# Engineering an antibody Fv against a DUF1844 protein

The target was a DUF1844 domain-containing protein from a candidate division NC10 bacterium.

Target sequence: MPEEPKGGGGTEQAGEAGPADFSQFVLMLASAALIHLGALADPTGRGIEQDPEQARRTIDILTLLQAKTAGNLSPDEAALLERLLHDLRMRYLKAIGHLKGTPP

Starting Fv, numbered sequentially along each chain: VH: QVQLVQSGAEVKKPGSSVKVSCKSSGGSIRNYAFSWVRQAPGQGLDWMGGIIPIYGAAAYAQKFQGRVTISADIFSNTAYMELNSLTSEDTAVYFCARATNNYLFFDMAVWGQGTTVTVSS VL: QSALTQPPAVSGTPGQRVTISCSGSDSNIGVFFVNWYQQFPGTAPKLLIYSNSKRPSVVPDRFSGSKSGTSASLAISGLQSEDEAEYYCAAFDLESVTVVFGGGTQLTVL

All structures and binding outcomes described here were predicted by computation, not measured.

## Light CDR1 and heavy CDR2

The first mutation, light Phe32→Ile in CDR1, was predicted to improve binding. The phenylalanine had packed against target Leu27, whereas isoleucine only grazed target Leu27 and Leu80, and heavy Leu104 lost its contact with target Ser31. These contacts did not explain the gain, although a smaller nonpolar side chain may have fitted more easily beside the leucines. This mutant became the working design, the basis for further mutations until a better one replaced it.

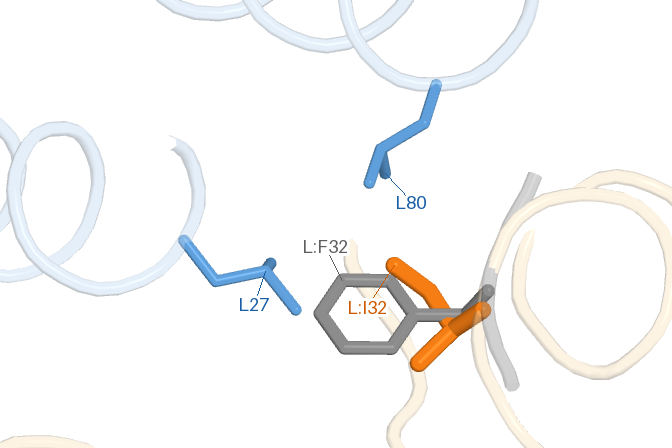
Light Phe32→Ile beside target Leu27 and Leu80, with the old side chain in gray, the new one in orange and target residues in blue. These views use one predicted model apiece and draw its polar contacts as dashes; a bond that most other predictions lack is treated as absent in the text.

With heavy Tyr55→Ile in CDR2, predicted affinity fell sharply. The tyrosine had rested on Ile35 in a target helix, and the mutant could not be placed reliably on the target. Since isoleucine is also hydrophobic, nonpolar character alone was apparently insufficient here.

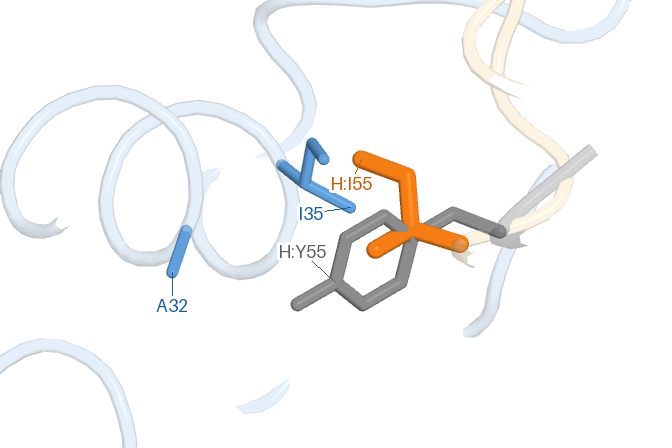
Heavy Tyr55→Ile, overlaid on the earlier pose, with target Ala32 and Ile35.

Light Phe33→Asp in CDR1 made the modelled interaction much weaker. The ring had covered target Ser23, Gln24 and Leu27, and no dependable binding arrangement emerged without it. Aspartate offered little packing surface and would probably have paid a penalty for shedding water beside the leucine.

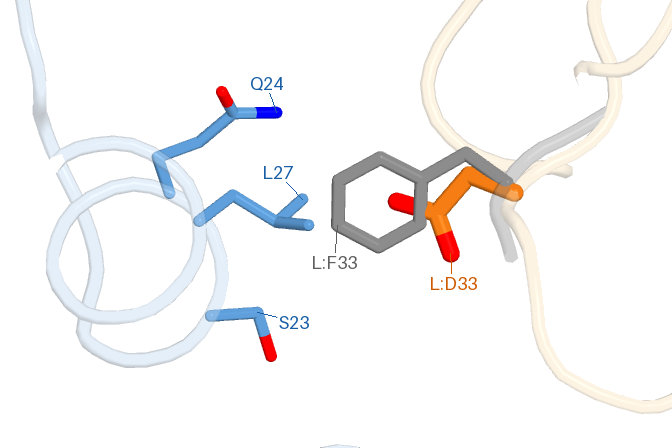
Light Phe33→Asp, overlaid on the earlier pose, with target Ser23, Gln24 and Leu27.

## The CDR3 loops and their neighbors

The next mutant combined heavy Tyr103→Met in CDR3, light Tyr50→Leu in the framework and light Leu94→Val in CDR3, and its predicted affinity decreased greatly. Heavy Tyr103 had packed against target Leu27 and Met28 and hydrogen-bonded to target Gln24, while its backbone bonded to target Ser31. Light Tyr50 had formed a hydrogen bond with the backbone of target Glu12, and light Leu94 had lain against target Leu84 and Asp87. The mutant's position was uncertain, and the loss could not be assigned to any one mutation.

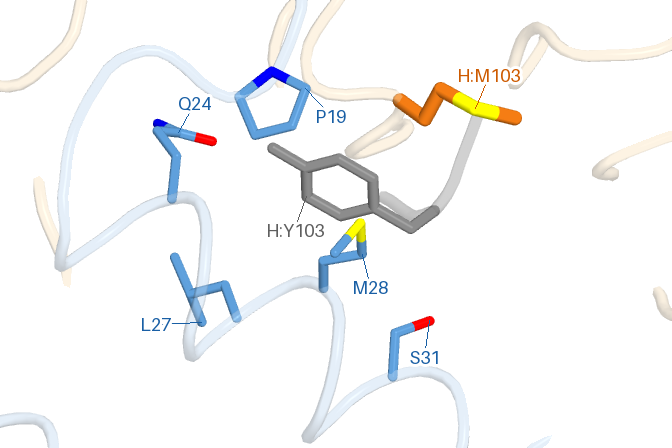
Heavy Tyr103→Met, overlaid on the earlier pose, with target Gln24, Leu27, Met28 and Ser31.

Heavy Ala109→Gly in CDR3 was predicted to impair binding severely. The alanine had touched Ala14 in a target loop, and the glycine mutant gave no well-defined complex. Glycine both removes a methyl group and frees the backbone, so lost packing or a more flexible CDR3 could have been responsible.

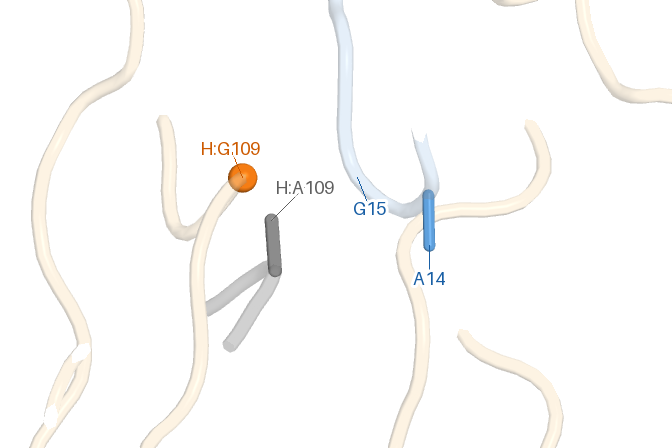
Heavy Ala109→Gly near target Ala14 and Gly15.

Light Leu94→Ala caused a large fall in predicted affinity. Besides packing against target Leu84 and Asp87, the leucine had made a backbone hydrogen bond to target Arg91. Alanine could in principle make the same bond, yet the mutant had no reliable placement, suggesting that the leucine side chain helped seat this loop on the target helix.

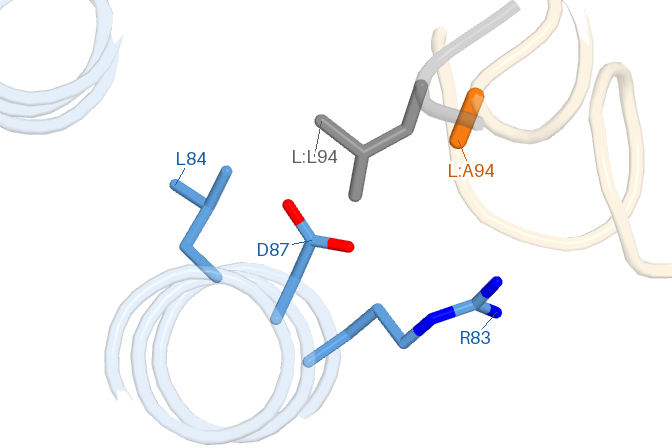
Light Leu94→Ala, overlaid on the earlier pose, with target Arg83, Leu84 and Asp87.

The modelled interaction became far weaker with light Ile32→Tyr. Isoleucine had only brushed target Leu27 and Leu80, and the tyrosine's contacts could not be established. Both aromatic residues had now fared worse than isoleucine, which suggested limited room. Tyrosine's hydroxyl may have added an unwelcome polar group near the leucines.

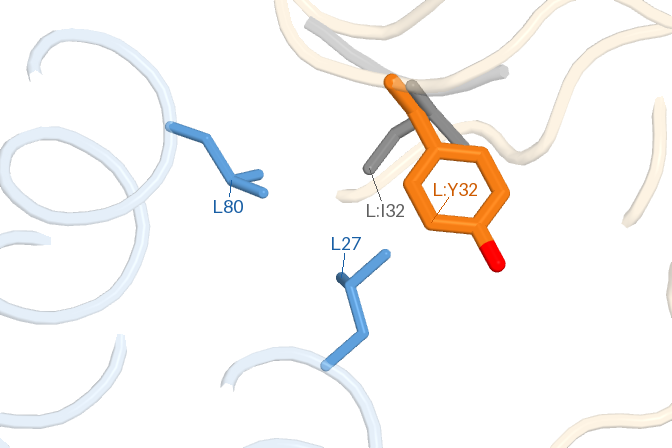
Light Ile32→Tyr beside target Leu27 and Leu80.

Together, heavy Arg98→Gly in CDR3, light Tyr50→Phe and light Leu94→Ile were predicted to impair binding greatly. The arginine had packed against target Gly15 and hydrogen-bonded to its backbone, a role unavailable to glycine. Phenylalanine lacked the hydroxyl that had reached the backbone of target Glu12, and isoleucine changed the shape of the side chain facing target Leu84. No trustworthy complex was obtained, and the effects of the mutations could not be separated.

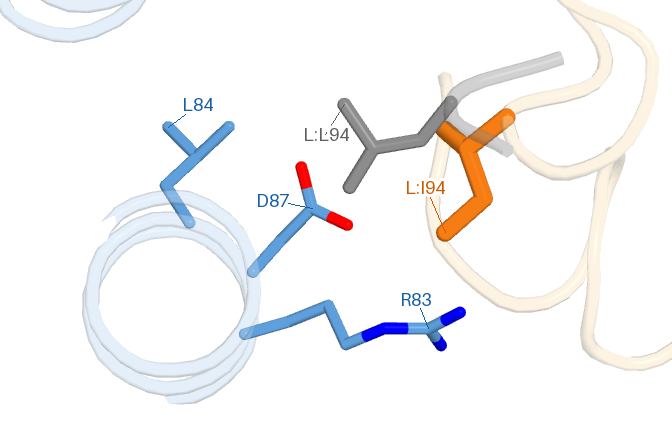
Light Leu94→Ile, overlaid on the earlier pose, with target Arg83, Leu84 and Asp87.

The combination of heavy Tyr32→Ile in CDR1 with heavy Thr100→Ser and Phe106→Gln in CDR3 increased predicted affinity. Heavy Phe106 had made no consistent target contact, whereas the glutamine hydrogen-bonded to target Gln24. Heavy Ile32 gave up the tyrosine's hydrogen bond to the backbone of target Gly15 and merely grazed that residue. Heavy Ser100 also grazed it, where threonine had brushed a longer stretch of the same loop.

Elsewhere, heavy Leu104 gained packing against target Ser31 and Leu34, while backbone hydrogen bonds from heavy Tyr103 to target Ser31 and from light Glu95 to target Arg91 disappeared. Exchanging a ring for an amide with a polar partner may have helped, but no mutant isolated that change. All three mutations entered the working design.

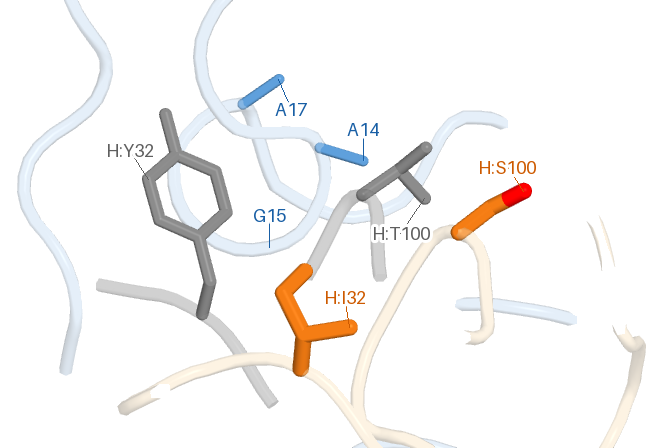
Heavy Thr100→Ser and Tyr32→Ile near target Ala14, Gly15 and Ala17.

After heavy Tyr103→Glu, predicted affinity fell steeply. The ring had spanned target Gln24, Leu27 and Met28, and the mutant found no convincing fit. A carboxylate was probably a poor match for this largely nonpolar stretch of helix.

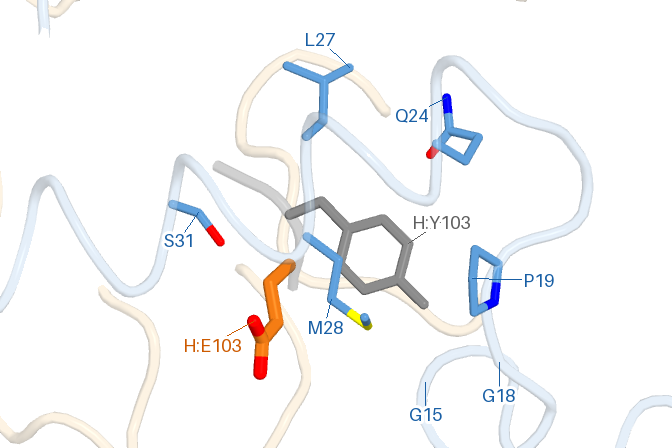
Heavy Tyr103→Glu, overlaid on the earlier pose, with target Gln24, Leu27 and Met28.

## Heavy CDR2 and the light-chain helix contacts

Heavy Tyr55→Leu and Ala57→Phe in CDR2, made with heavy Phe105→Ile in CDR3, weakened the modelled interaction greatly. Heavy Tyr55 had contacted target Ile35, while heavy Ala57 and Phe105 had both met target Leu40. The new residues were all hydrophobic, but the binding geometry was unresolved. Redistributing bulk may have spoiled the fit, though no single mutation could be blamed.

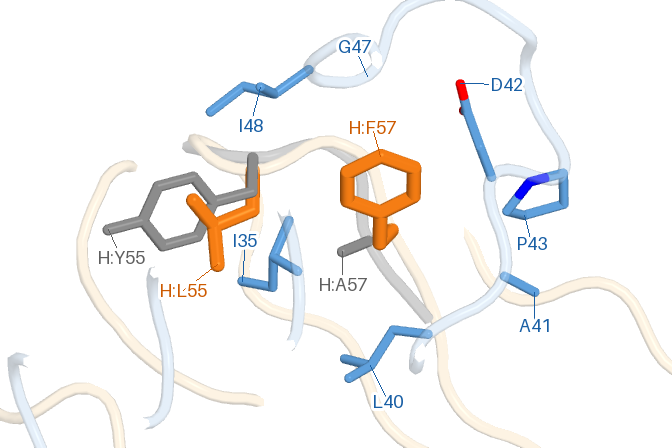
Heavy Ala57→Phe and Tyr55→Leu, overlaid on the earlier pose, with target Ile35, Leu40 and Ile48.

Light Phe33→Tyr decreased predicted affinity. Tyrosine kept the contacts with target Ser23 and Leu27 and added target Gln24, but the Fv shifted. Heavy Tyr103 left target Leu27 and hydrogen-bonded to the backbone of target Met28, a residue that heavy Asn102 now touched. Heavy Leu104 moved from target Ser31 and Leu34 to Leu27. Accommodating the hydroxyl seemed to cost more than the new contacts repaid.

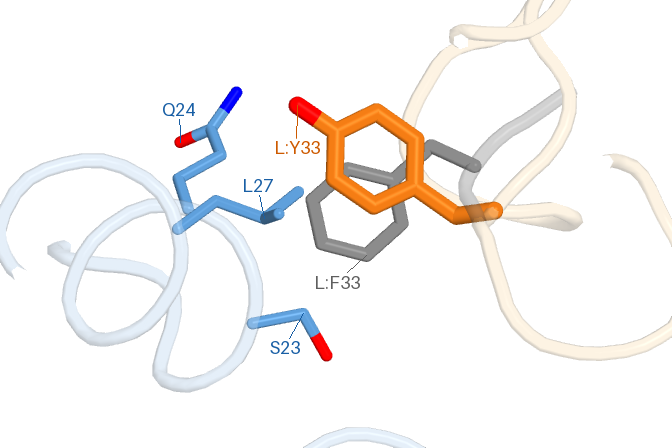
Light Phe33→Tyr beside target Ser23, Gln24 and Leu27.

A mutant carrying heavy Ala58→Leu in CDR2, heavy Phe105→Asp and light Val31→Ile in CDR1 showed a large decrease in predicted affinity. Heavy Ala58 had made a backbone-to-backbone hydrogen bond with target Ala41 and touched target Pro43. Heavy Phe105 had met target Leu40, and light Val31 had leaned on target Arg83. The mutant could not be positioned with confidence. Crowding near the paired backbones and a charge beside the target leucine were both plausible causes, but neither was tested alone.

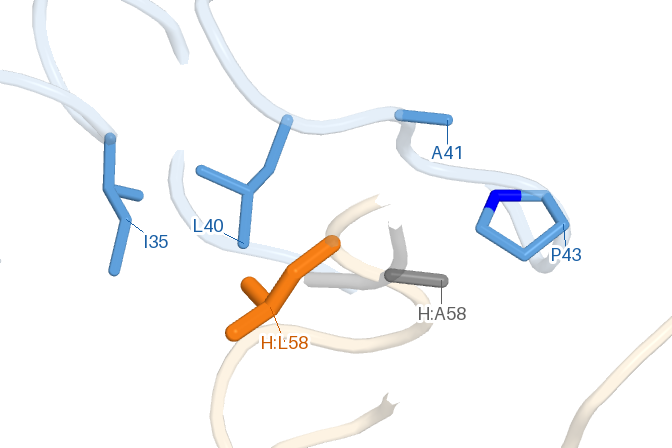
Heavy Ala58→Leu, overlaid on the earlier pose, with target Leu40, Ala41 and Pro43.

Heavy Tyr55→Phe was predicted to impair binding severely. It preserved the ring that had rested on target Ile35, yet yielded no reliable complex. The hydroxyl therefore appeared to matter, although the contacts showed no hydrogen bond to the target that would explain why.

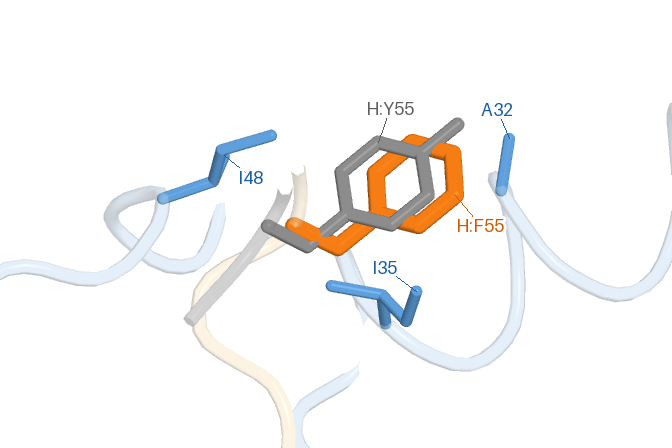
Heavy Tyr55→Phe, overlaid on the earlier pose, with target Ala32, Ile35 and Ile48.

With light Phe33→Val, the modelled interaction became much weaker. Packing against target Ser23 and Leu27 gave way to an uncertain arrangement, perhaps because valine was too short to replace the ring. Taken with the aspartate and tyrosine mutants, this suggested a need for a broad side chain without polar groups.

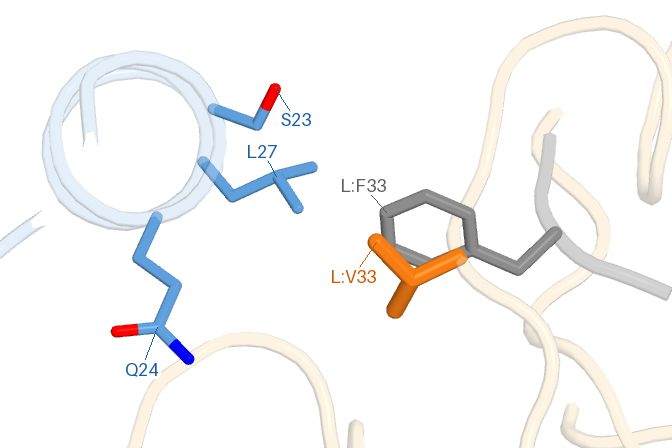
Light Phe33→Val, overlaid on the earlier pose, with target Ser23, Gln24 and Leu27.

## The CDR3 leucines and the heavy CDR2 loop

Light Leu94→Glu sharply decreased predicted affinity. In the working design, the leucine packed against target Arg83, Leu84 and Asp87, but the glutamate mutant had no clear binding mode. Although an acid might have paired with the arginine, lost nonpolar packing and repulsion from the aspartate probably outweighed any attraction.

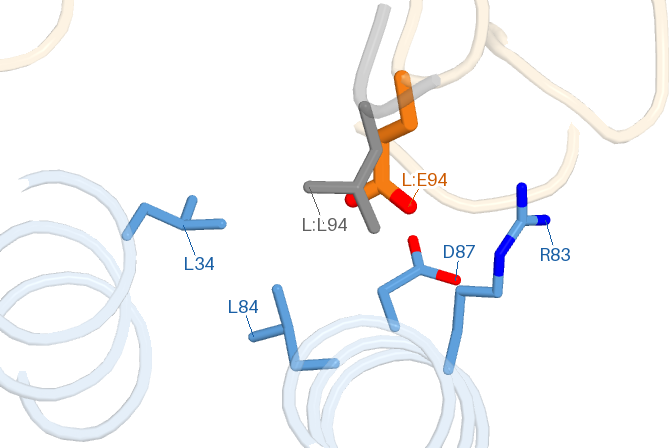
Light Leu94→Glu, overlaid on the earlier pose, with target Arg83, Leu84 and Asp87.

For heavy Leu104→Gln in CDR3, the fall in predicted affinity was large. Leucine had sat against target Ser31 and Leu34, and glutamine's contacts remained undetermined. The two side chains are comparable in size, so the polar amide was a likely liability.

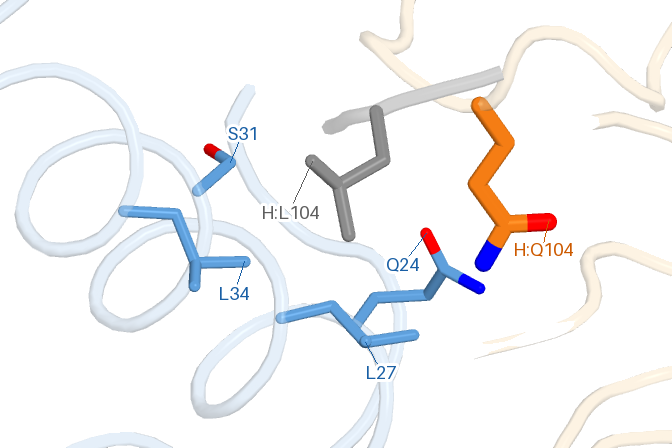
Heavy Leu104→Gln, overlaid on the earlier pose, with target Leu27, Ser31 and Leu34.

Heavy Gly56→Asn in CDR2 made the modelled interaction stronger. Glycine had only skimmed target Ala41, Asp42 and Pro43, whereas asparagine packed against the proline. Heavy Leu104 meanwhile lost its contact with target Leu34. Asparagine tolerates some backbone conformations typical of glycine, so it may have added contact surface without straining the loop. The mutation was retained.

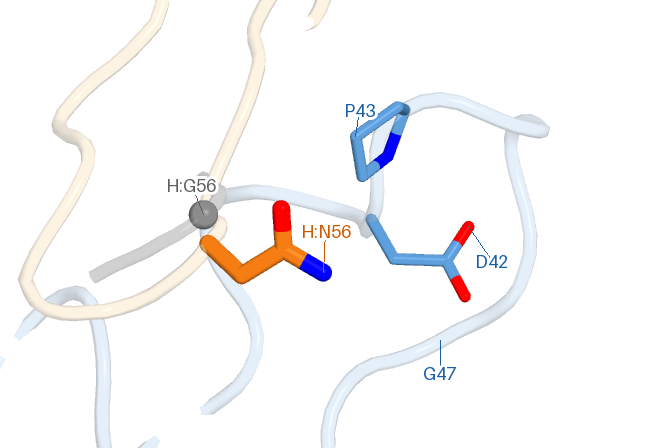
Heavy Gly56→Asn near target Asp42, Pro43 and Gly47.

## The interface as a whole

The best design carried light Phe32→Ile and heavy Tyr32→Ile, Gly56→Asn, Thr100→Ser and Phe106→Gln. Its predicted affinity had risen far above that of the starting Fv, and its interface was modelled with confidence.

Final Fv: VH: QVQLVQSGAEVKKPGSSVKVSCKSSGGSIRNIAFSWVRQAPGQGLDWMGGIIPIYNAAAYAQKFQGRVTISADIFSNTAYMELNSLTSEDTAVYFCARASNNYLFQDMAVWGQGTTVTVSS VL: QSALTQPPAVSGTPGQRVTISCSGSDSNIGVIFVNWYQQFPGTAPKLLIYSNSKRPSVVPDRFSGSKSGTSASLAISGLQSEDEAEYYCAAFDLESVTVVFGGGTQLTVL

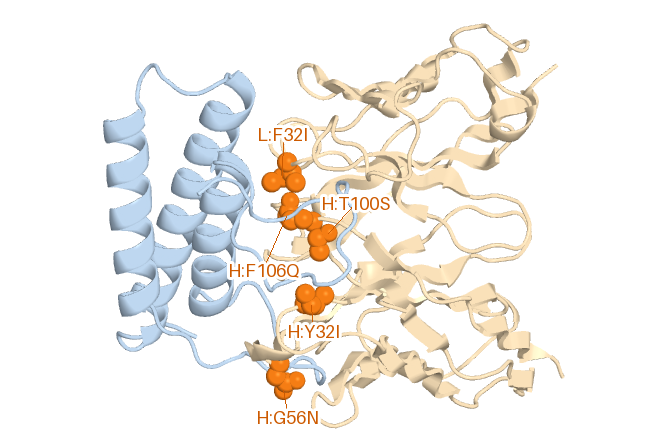
The final complex, with the target in pale blue, the Fv in pale orange and side chains that differ from the start as orange spheres.

In this complex, heavy Ile32 packed against target Ala14, and heavy Ser100 paired its backbone with that of target Gly15. Target Gln24 was hydrogen-bonded by heavy Asn101 rather than Gln106, a further reason for caution in crediting the glutamine. Salt bridges joined light Lys54 to target Asp21 and light Glu95 to target Arg83.

Overall, the predictions favored closely fitted aromatic and aliphatic side chains on the target's helices: light Phe33 and heavy Tyr103 over target Leu27, heavy Leu104 at target Ser31, heavy Tyr55 with its hydroxyl intact at target Ile35, and light Leu94 at target Arg83 and Leu84. They also preferred isoleucine to a ring at light position 32, and heavy Asn56 and Ala109 to glycine. They disfavored shortening the main packing residues or making them acidic or more polar, and even exchanging phenylalanine and tyrosine was costly at light position 33 and heavy position 55.